# Side-chain replacements in a nanobody against a Pseudomonas DUF7693 protein

The target is a DUF7693 domain-containing protein from Pseudomonas.

Target sequence: MKTLTTREVYQQLRDAAMGTRPLRRVGQTSQNGLQNVDIDGWLLTLEVIENSPNRCLHCLCPDGREGSFESWLRTDPVSLLSGWEDAQIERLLGEAAESDTELQGAGRL

Starting nanobody sequence: QLQLVESGGGLVQAGGSMRLSCAASRNIEDFIAGWHRQAPGKQRELVAKILVEGAVYADSVKGRFTISRDNTKNTVYLQMNSLKVEDTAVYYCAAKPVAKTQYYWGQGTQVTVSS

All structures and changes in binding described here are computed predictions rather than experimental observations.

## Thr101Asn

The first variant carries Thr101Asn in the binder's CDR3 loop (numbering is sequential along each chain), and the replacement is predicted to be damaging. Thr101 hydrogen-bonds to target Glu70 through both backbone and side chain, and rests against Glu70 and Ser71 in a helix. With asparagine, the binder cannot be placed reliably on the target. Asparagine is also polar, so the shape of threonine and the position of its hydroxyl probably matter. The starting design remains the running best.

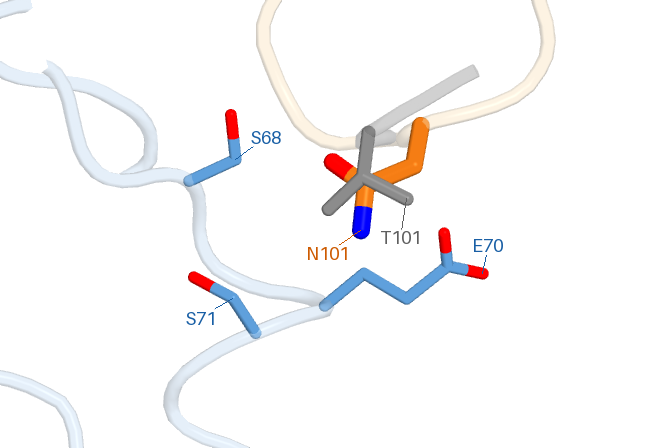
Thr101Asn is shown with the old side chain in gray, the new one in orange, and target Ser68, Glu70 and Ser71 in blue. Only one of the repeated predictions is pictured each time, with dashes for its possible hydrogen bonds; the discussion ignores those that don't recur across predictions.

## Tyr57Phe

Tyr57Phe, in CDR2, is predicted to be tolerated. Neither ring makes a consistent contact with the target, which may explain why removing the hydroxyl matters little. A replacement that brings no gain is not carried forward, so Tyr57 stays.

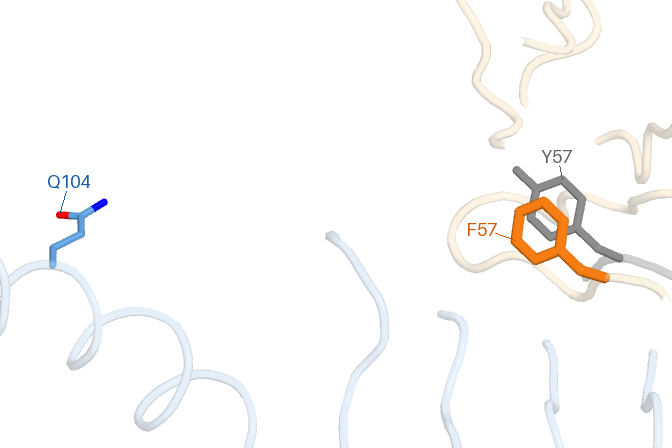
The Tyr57Phe replacement is shown with target Gln104.

## Glu53Phe

The CDR2 replacement Glu53Phe is predicted to be neutral. Glu53 lies against target Gly27 and makes a backbone hydrogen bond to Asn36. Phenylalanine preserves these contacts and also reaches target Gln28 and Ser30. Touching more of this polar surface apparently adds little, and the running best is unchanged.

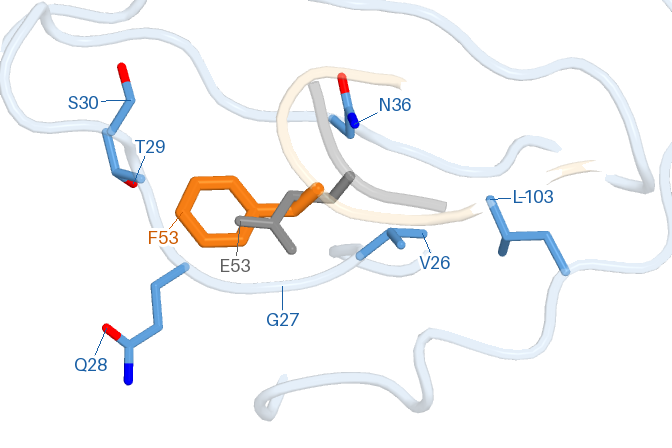
Glu53Phe is shown with target residues including Gly27, Gln28, Ser30 and Asn36.

## Asp30Asn

In CDR1, Asp30Asn is predicted to be damaging. Asp30 hydrogen-bonds to Asn32 in a target loop and sits against both that residue and Leu34. Asparagine retains only the Leu34 contact. The side chains are nearly the same size, which suggests that the carboxylate is the better hydrogen-bond acceptor for this loop. Asp30 is kept.

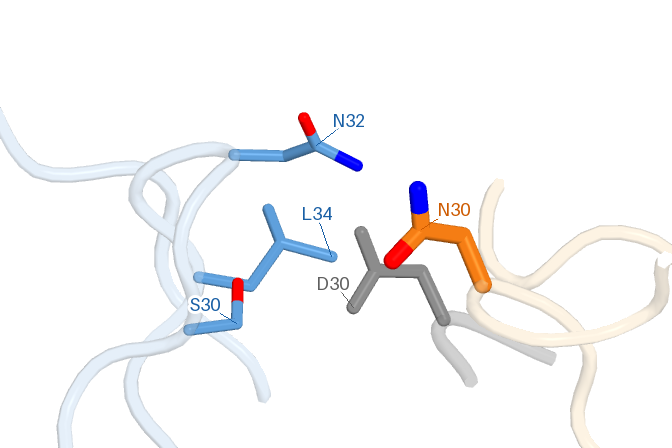
Asp30Asn is shown with target Ser30, Asn32 and Leu34.

## Ala99Tyr

Ala99Tyr puts a large ring into CDR3 and is predicted to be tolerated. Ala99 touches target Leu57, and its backbone hydrogen-bonds to that of Glu70. Tyrosine keeps this arrangement and adds a backbone hydrogen bond with target Phe69. There appears to be room for the ring but no net reward, so alanine stays.

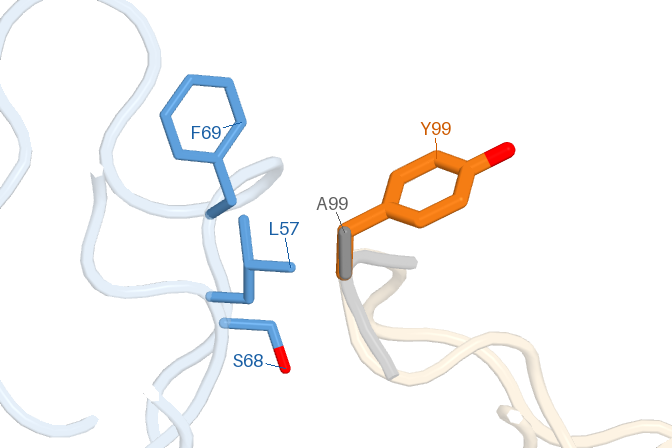
Ala99Tyr is shown with target Leu57, Ser68 and Phe69.

## Ile32Lys

The prediction for Ile32Lys, in CDR1, is that it is severely damaging. Ile32 rests against His58 on a target strand, whereas the lysine variant has no dependable modelled position on the target. A likely reason is the cost of partly burying a long, charged side chain where a compact, nonpolar one fits. The replacement is discarded.

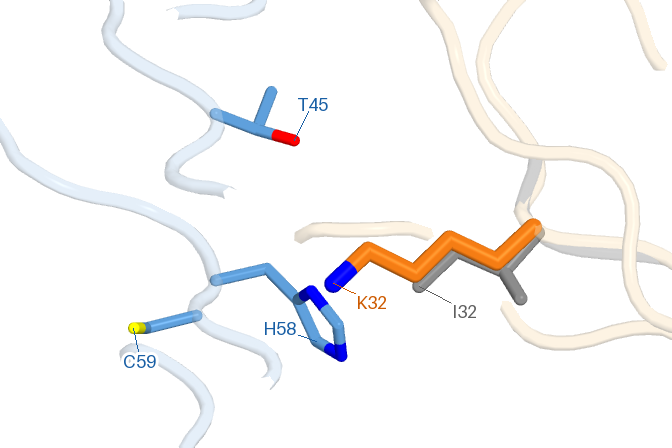
Ile32Lys is overlaid on the earlier design's pose, with target Thr45, His58 and Cys59.

## Ala99Leu

Ala99Leu, in CDR3, is predicted to be strongly damaging and is not kept. Alanine's contacts with target Leu57 and Glu70 give way to a complex too uncertain to interpret. Size alone cannot be the cause, since the larger tyrosine is tolerated, and the contacts do not explain the difference.

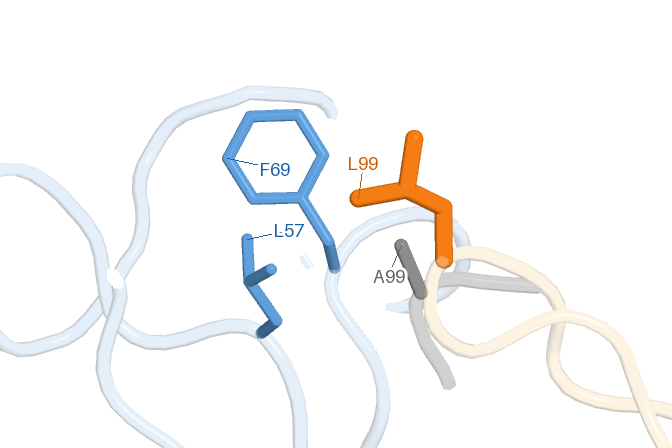
Ala99Leu is shown with target Leu57 and Phe69.

## Ile32Val

Shortening a CDR1 side chain by one carbon, Ile32Val is predicted to be advantageous. Valine touches target His58 just as isoleucine does, and the contacts that change lie elsewhere. Binder Lys49 now meets target Leu60, binder Lys96 forms a salt bridge with Glu66, and binder Val98 makes a backbone hydrogen bond to Ser68. In exchange, binder Asp30 loses its packing against Asn32, though not its hydrogen bond, and binder Glu53 leaves Gly27 and Asn36.

Unlike lysine, valine preserves the branched, nonpolar character of the position, and its smaller size may let neighboring loops settle more favorably. This variant becomes the running best.

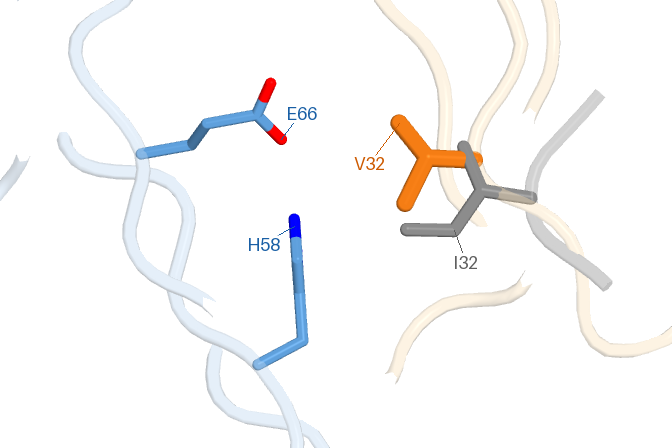
Ile32Val is shown with target His58 and Glu66.

## Ala99Arg

Added to the Val32 design, Ala99Arg is predicted to be damaging. Arginine retains alanine's backbone hydrogen bond with target Glu70 and gains contact with Phe69, while binder Lys100 gains a salt bridge to Glu70. These additions do not account for the result, and they show that extra contacts need not mean better predicted binding. Ala99 remains.

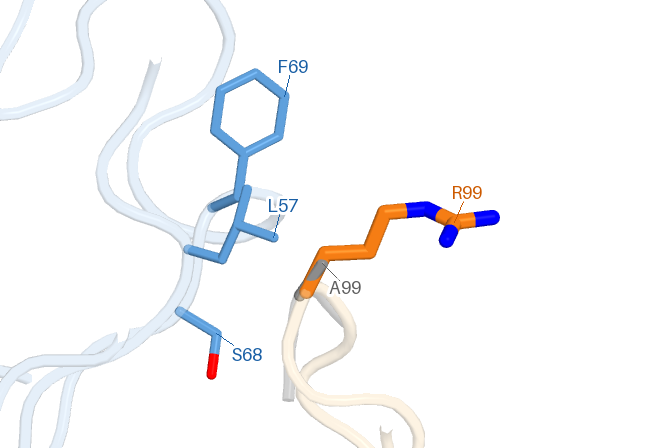
Ala99Arg is shown with target Leu57, Ser68 and Phe69.

## Asp30Ile

A damaging effect is predicted for Asp30Ile in CDR1. In the running best, Asp30 hydrogen-bonds to target Asn32 and lies against Leu34. Isoleucine only grazes Asn32, and binder Glu53 also loses contact with target Val26. Both replacements of Asp30 thus forfeit the same hydrogen bond, strengthening the inference that it matters. The aspartate is retained.

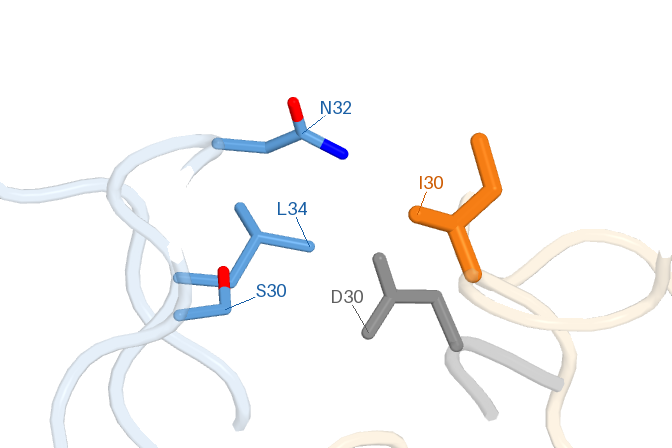
Asp30Ile is shown with target Ser30, Asn32 and Leu34.

## Leu51Ser

Leu51Ser, in CDR2, is predicted to be severely damaging. Leu51 makes a hydrophobic contact with Leu43 on a target strand, and with serine no reliable binding arrangement emerges. The small, polar side chain probably leaves this nonpolar surface poorly covered. The running best is unchanged.

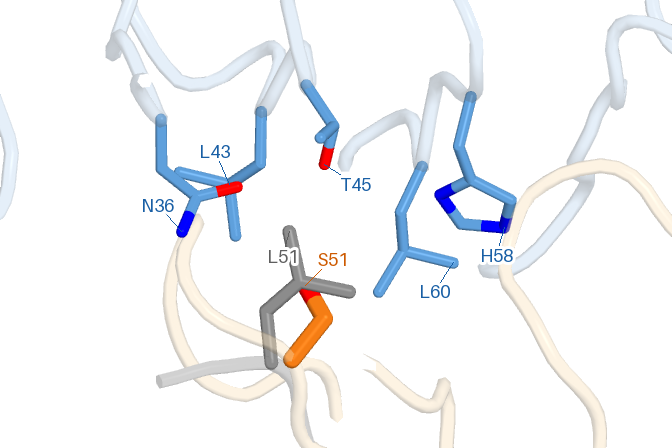
Leu51Ser is overlaid on the earlier design's pose, with target Asn36, Leu43, Thr45, His58 and Leu60.

## Glu53Tyr

The CDR2 replacement Glu53Tyr is predicted to be tolerated, without a gain that would carry it forward. Both side chains lie against target Val26. Elsewhere, binder Lys49 gains a hydrogen bond to the backbone of target Gly64, and binder Val98 loses contact with Leu57. Together with Glu53Phe, this suggests that the charge at position 53 contributes little.

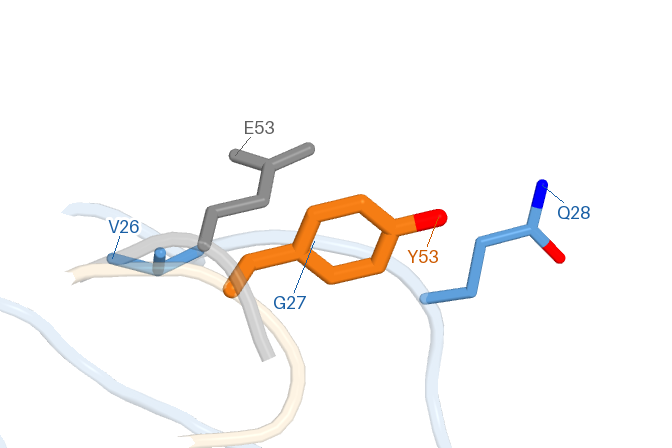
Glu53Tyr is shown with target Val26, Gly27 and Gln28.

## Leu51Ile

Leu51Ile moves the branch point of a CDR2 side chain and is predicted to be advantageous. Where leucine touches only target Leu43, isoleucine spans Leu43 and Leu60 and makes a backbone hydrogen bond to Asn36. Binder Glu53 moves from target Val26 to Gly27, binder Val98 gains contact with Thr45, and binder Ala99 with Leu57. The salt bridge from Lys96 to target Glu66 and the backbone bond from Val98 to target Ser68 are lost.

Because leucine and isoleucine are isomers, the benefit probably comes from a better fit to the target's strands. The running best now carries Val32 and Ile51.

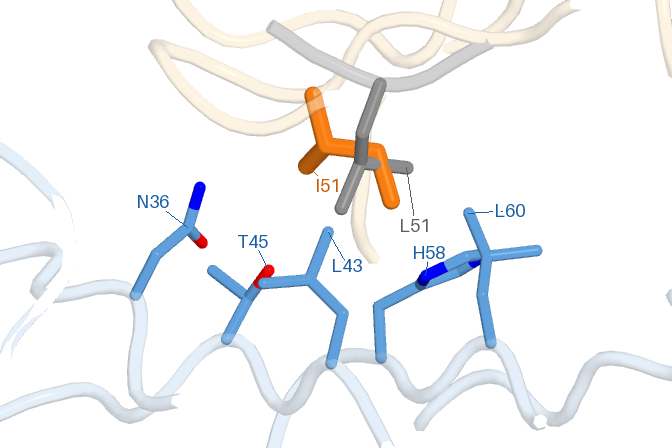
Leu51Ile is shown with target Asn36, Leu43, Thr45, His58 and Leu60.

## Ala99Ile

On this new background, Ala99Ile is predicted to be neutral. Isoleucine preserves the contact with target Leu57 and the backbone bond with Glu70, and also touches Phe69. As with tyrosine and arginine, reaching Phe69 brings no benefit, so alanine stays. The contrast with leucine is unexplained, although the two isomers are tested in different backgrounds.

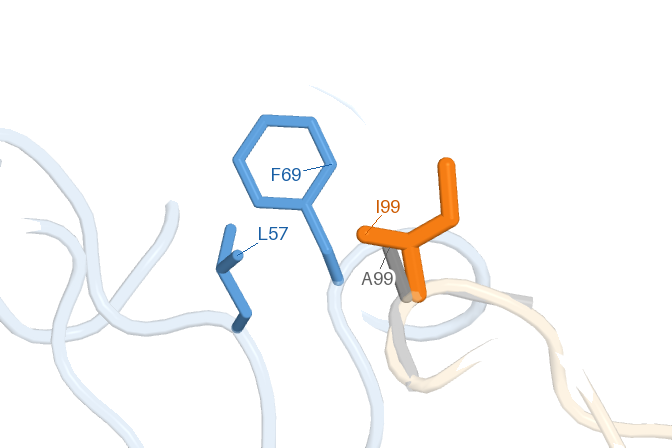
Ala99Ile is shown with target Leu57 and Phe69.

## Lys100Arg

Lys100Arg conserves a positive charge in CDR3 and is predicted to be tolerated. Both residues make a backbone hydrogen bond to target Ser68, and arginine also lies against Glu70 and forms a salt bridge with it. The cost of drawing these charged groups out of water may offset their attraction. The running best keeps Lys100.

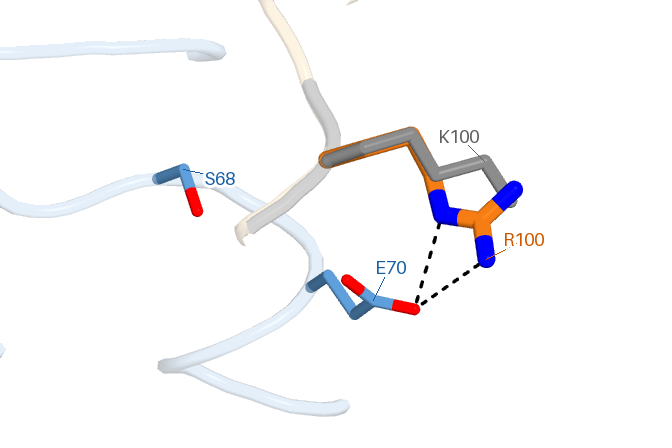
Lys100Arg is shown with target Ser68 and Glu70.

## Val98Met

In CDR3, Val98Met is predicted to be damaging. Valine nestles against target Thr45, Leu57 and His58. Methionine loses Leu57, gains a backbone hydrogen bond to Ser68, and the binder shifts. Although Lys96 regains its salt bridge to target Glu66, binder Asp30 parts from Leu34, Ile51 loses its backbone bond to Asn36, and Glu53 leaves Gly27. The longer side chain seems to disturb the seating of the other loops, and it is not kept.

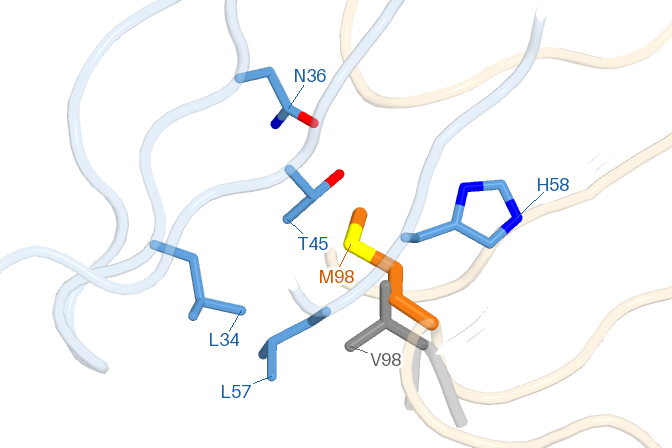
Val98Met is shown with target Leu34, Asn36, Thr45, Leu57 and His58.

## Ile51Met

Ile51Met, in CDR2, is predicted to be damaging. Methionine still touches target Leu43 but gives up the Leu60 contact and the backbone bond to Asn36. Binder Val98 also loses its contacts with target Thr45 and His58. Taken with serine and leucine, this suggests that position 51 needs a suitable shape as well as hydrophobicity. Ile51 stays.

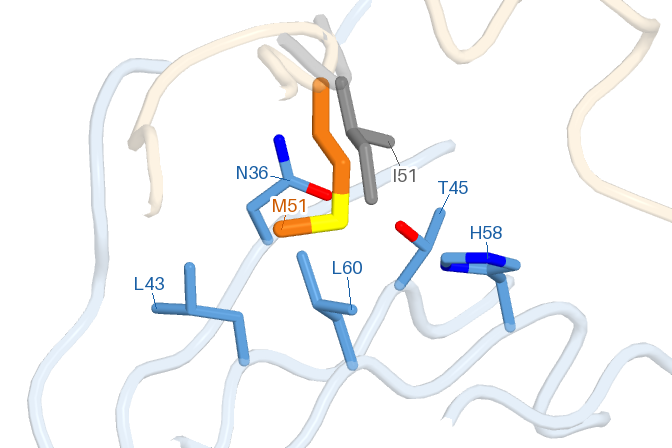
Ile51Met is shown with target Asn36, Leu43, Thr45, His58 and Leu60.

## Tyr103Gly

Removing a CDR3 side chain with Tyr103Gly is predicted to be damaging. In the running best, Tyr103 lies against target Glu66 and hydrogen-bonds to it, whereas glycine makes no lasting contact. Binder Val52 gains contact with target Asn36, and Val56 with Pro62 and Gly64. However, Ile51 loses its backbone bond to target Asn36, Glu53 its contact with Gly27, and Val98 its contact with Thr45. Both the missing ring and glycine's flexibility may contribute, and Tyr103 is retained.

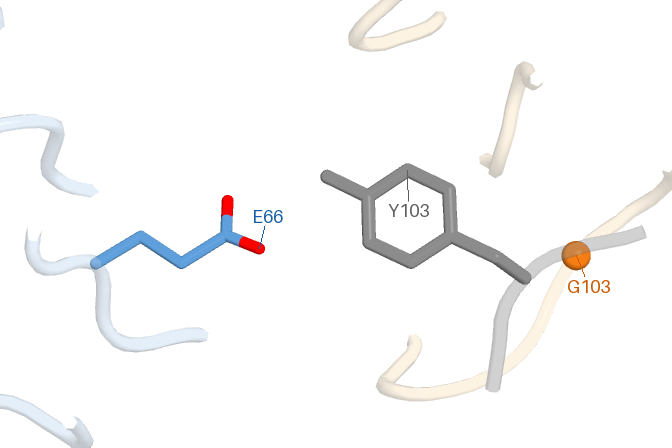
Tyr103Gly is shown with target Glu66.

## Gly54Arg

Gly54Arg, in CDR2, is predicted to be advantageous. Glycine only brushes target Val26, Asn36 and Leu43. Arginine forms a salt bridge with target Asp38, hydrogen-bonds to the backbone of Gly41, and lies across Leu43 and Leu60. The binder shifts, bringing Val52 against target Asn36 and restoring the salt bridge from Lys96 to Glu66. Meanwhile, Ile51 loses its backbone bond to target Asn36, Glu53 leaves Gly27, and Val98 leaves Thr45.

Arginine plausibly suits this site because its hydrocarbon stem can cover the leucines while its charged tip reaches polar partners. These gains appear to outweigh the nearby positive charge of target Arg24. The variant becomes the running best.

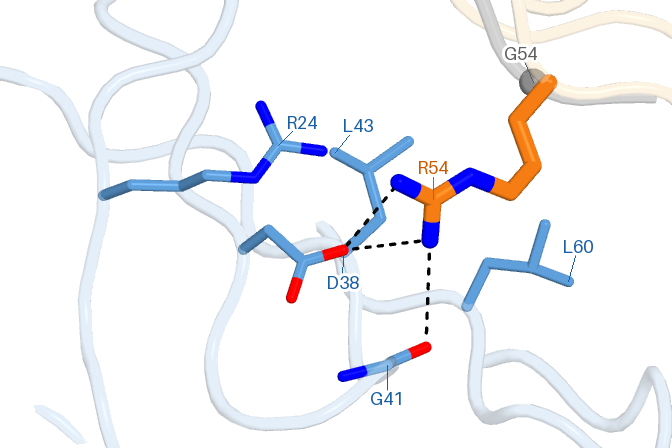
Gly54Arg is shown with the earlier binder overlaid on the new pose, alongside target Arg24, Asp38, Gly41, Leu43 and Leu60.

## Ile32Val, Leu51Ile and Gly54Arg together

The best design overall combines Ile32Val, Leu51Ile and Gly54Arg. Relative to the starting nanobody, the combination is predicted to be highly advantageous, and its interface is modelled with confidence.

Final sequence: QLQLVESGGGLVQAGGSMRLSCAASRNIEDFVAGWHRQAPGKQRELVAKIIVERAVYADSVKGRFTISRDNTKNTVYLQMNSLKVEDTAVYYCAAKPVAKTQYYWGQGTQVTVSS

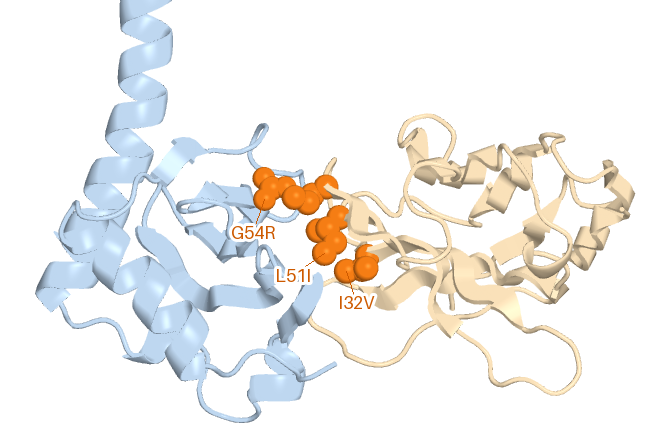
The whole final complex is shown with the target in pale blue, the binder in pale orange, and the side chains of binder Val32, Ile51 and Arg54 as orange spheres.

The predictions favor compact, branched, nonpolar side chains against the target's strands: binder Val32 and Val98 at His58, and Ile51 across Leu43, His58 and Leu60. Binder Val52 and Val56 extend this packing, although neither is varied.

Around that center, they favor polar groups with specific partners: binder Asp30 for target Ser30 and Asn32, Arg54 for Asp38 and Gly41, and Thr101 for Glu70. Tyr103 is also preferred to glycine, even though it is not among the final contacts. Binder Lys49 and Lys96, also unvaried, pair with target Glu66, while the backbones of Ala99 and Lys100 bond to Glu70 and Ser68, respectively.

On the binder, the predictions argue against lysine at 32, serine at 51, methionine at 51 or 98, asparagine or isoleucine at 30, and asparagine at 101. Alanine is the safe choice at 99, where the larger residues tried are neutral at best and leucine and arginine are damaging. The replacements tried at 53, 57 and 100 leave predicted binding about the same.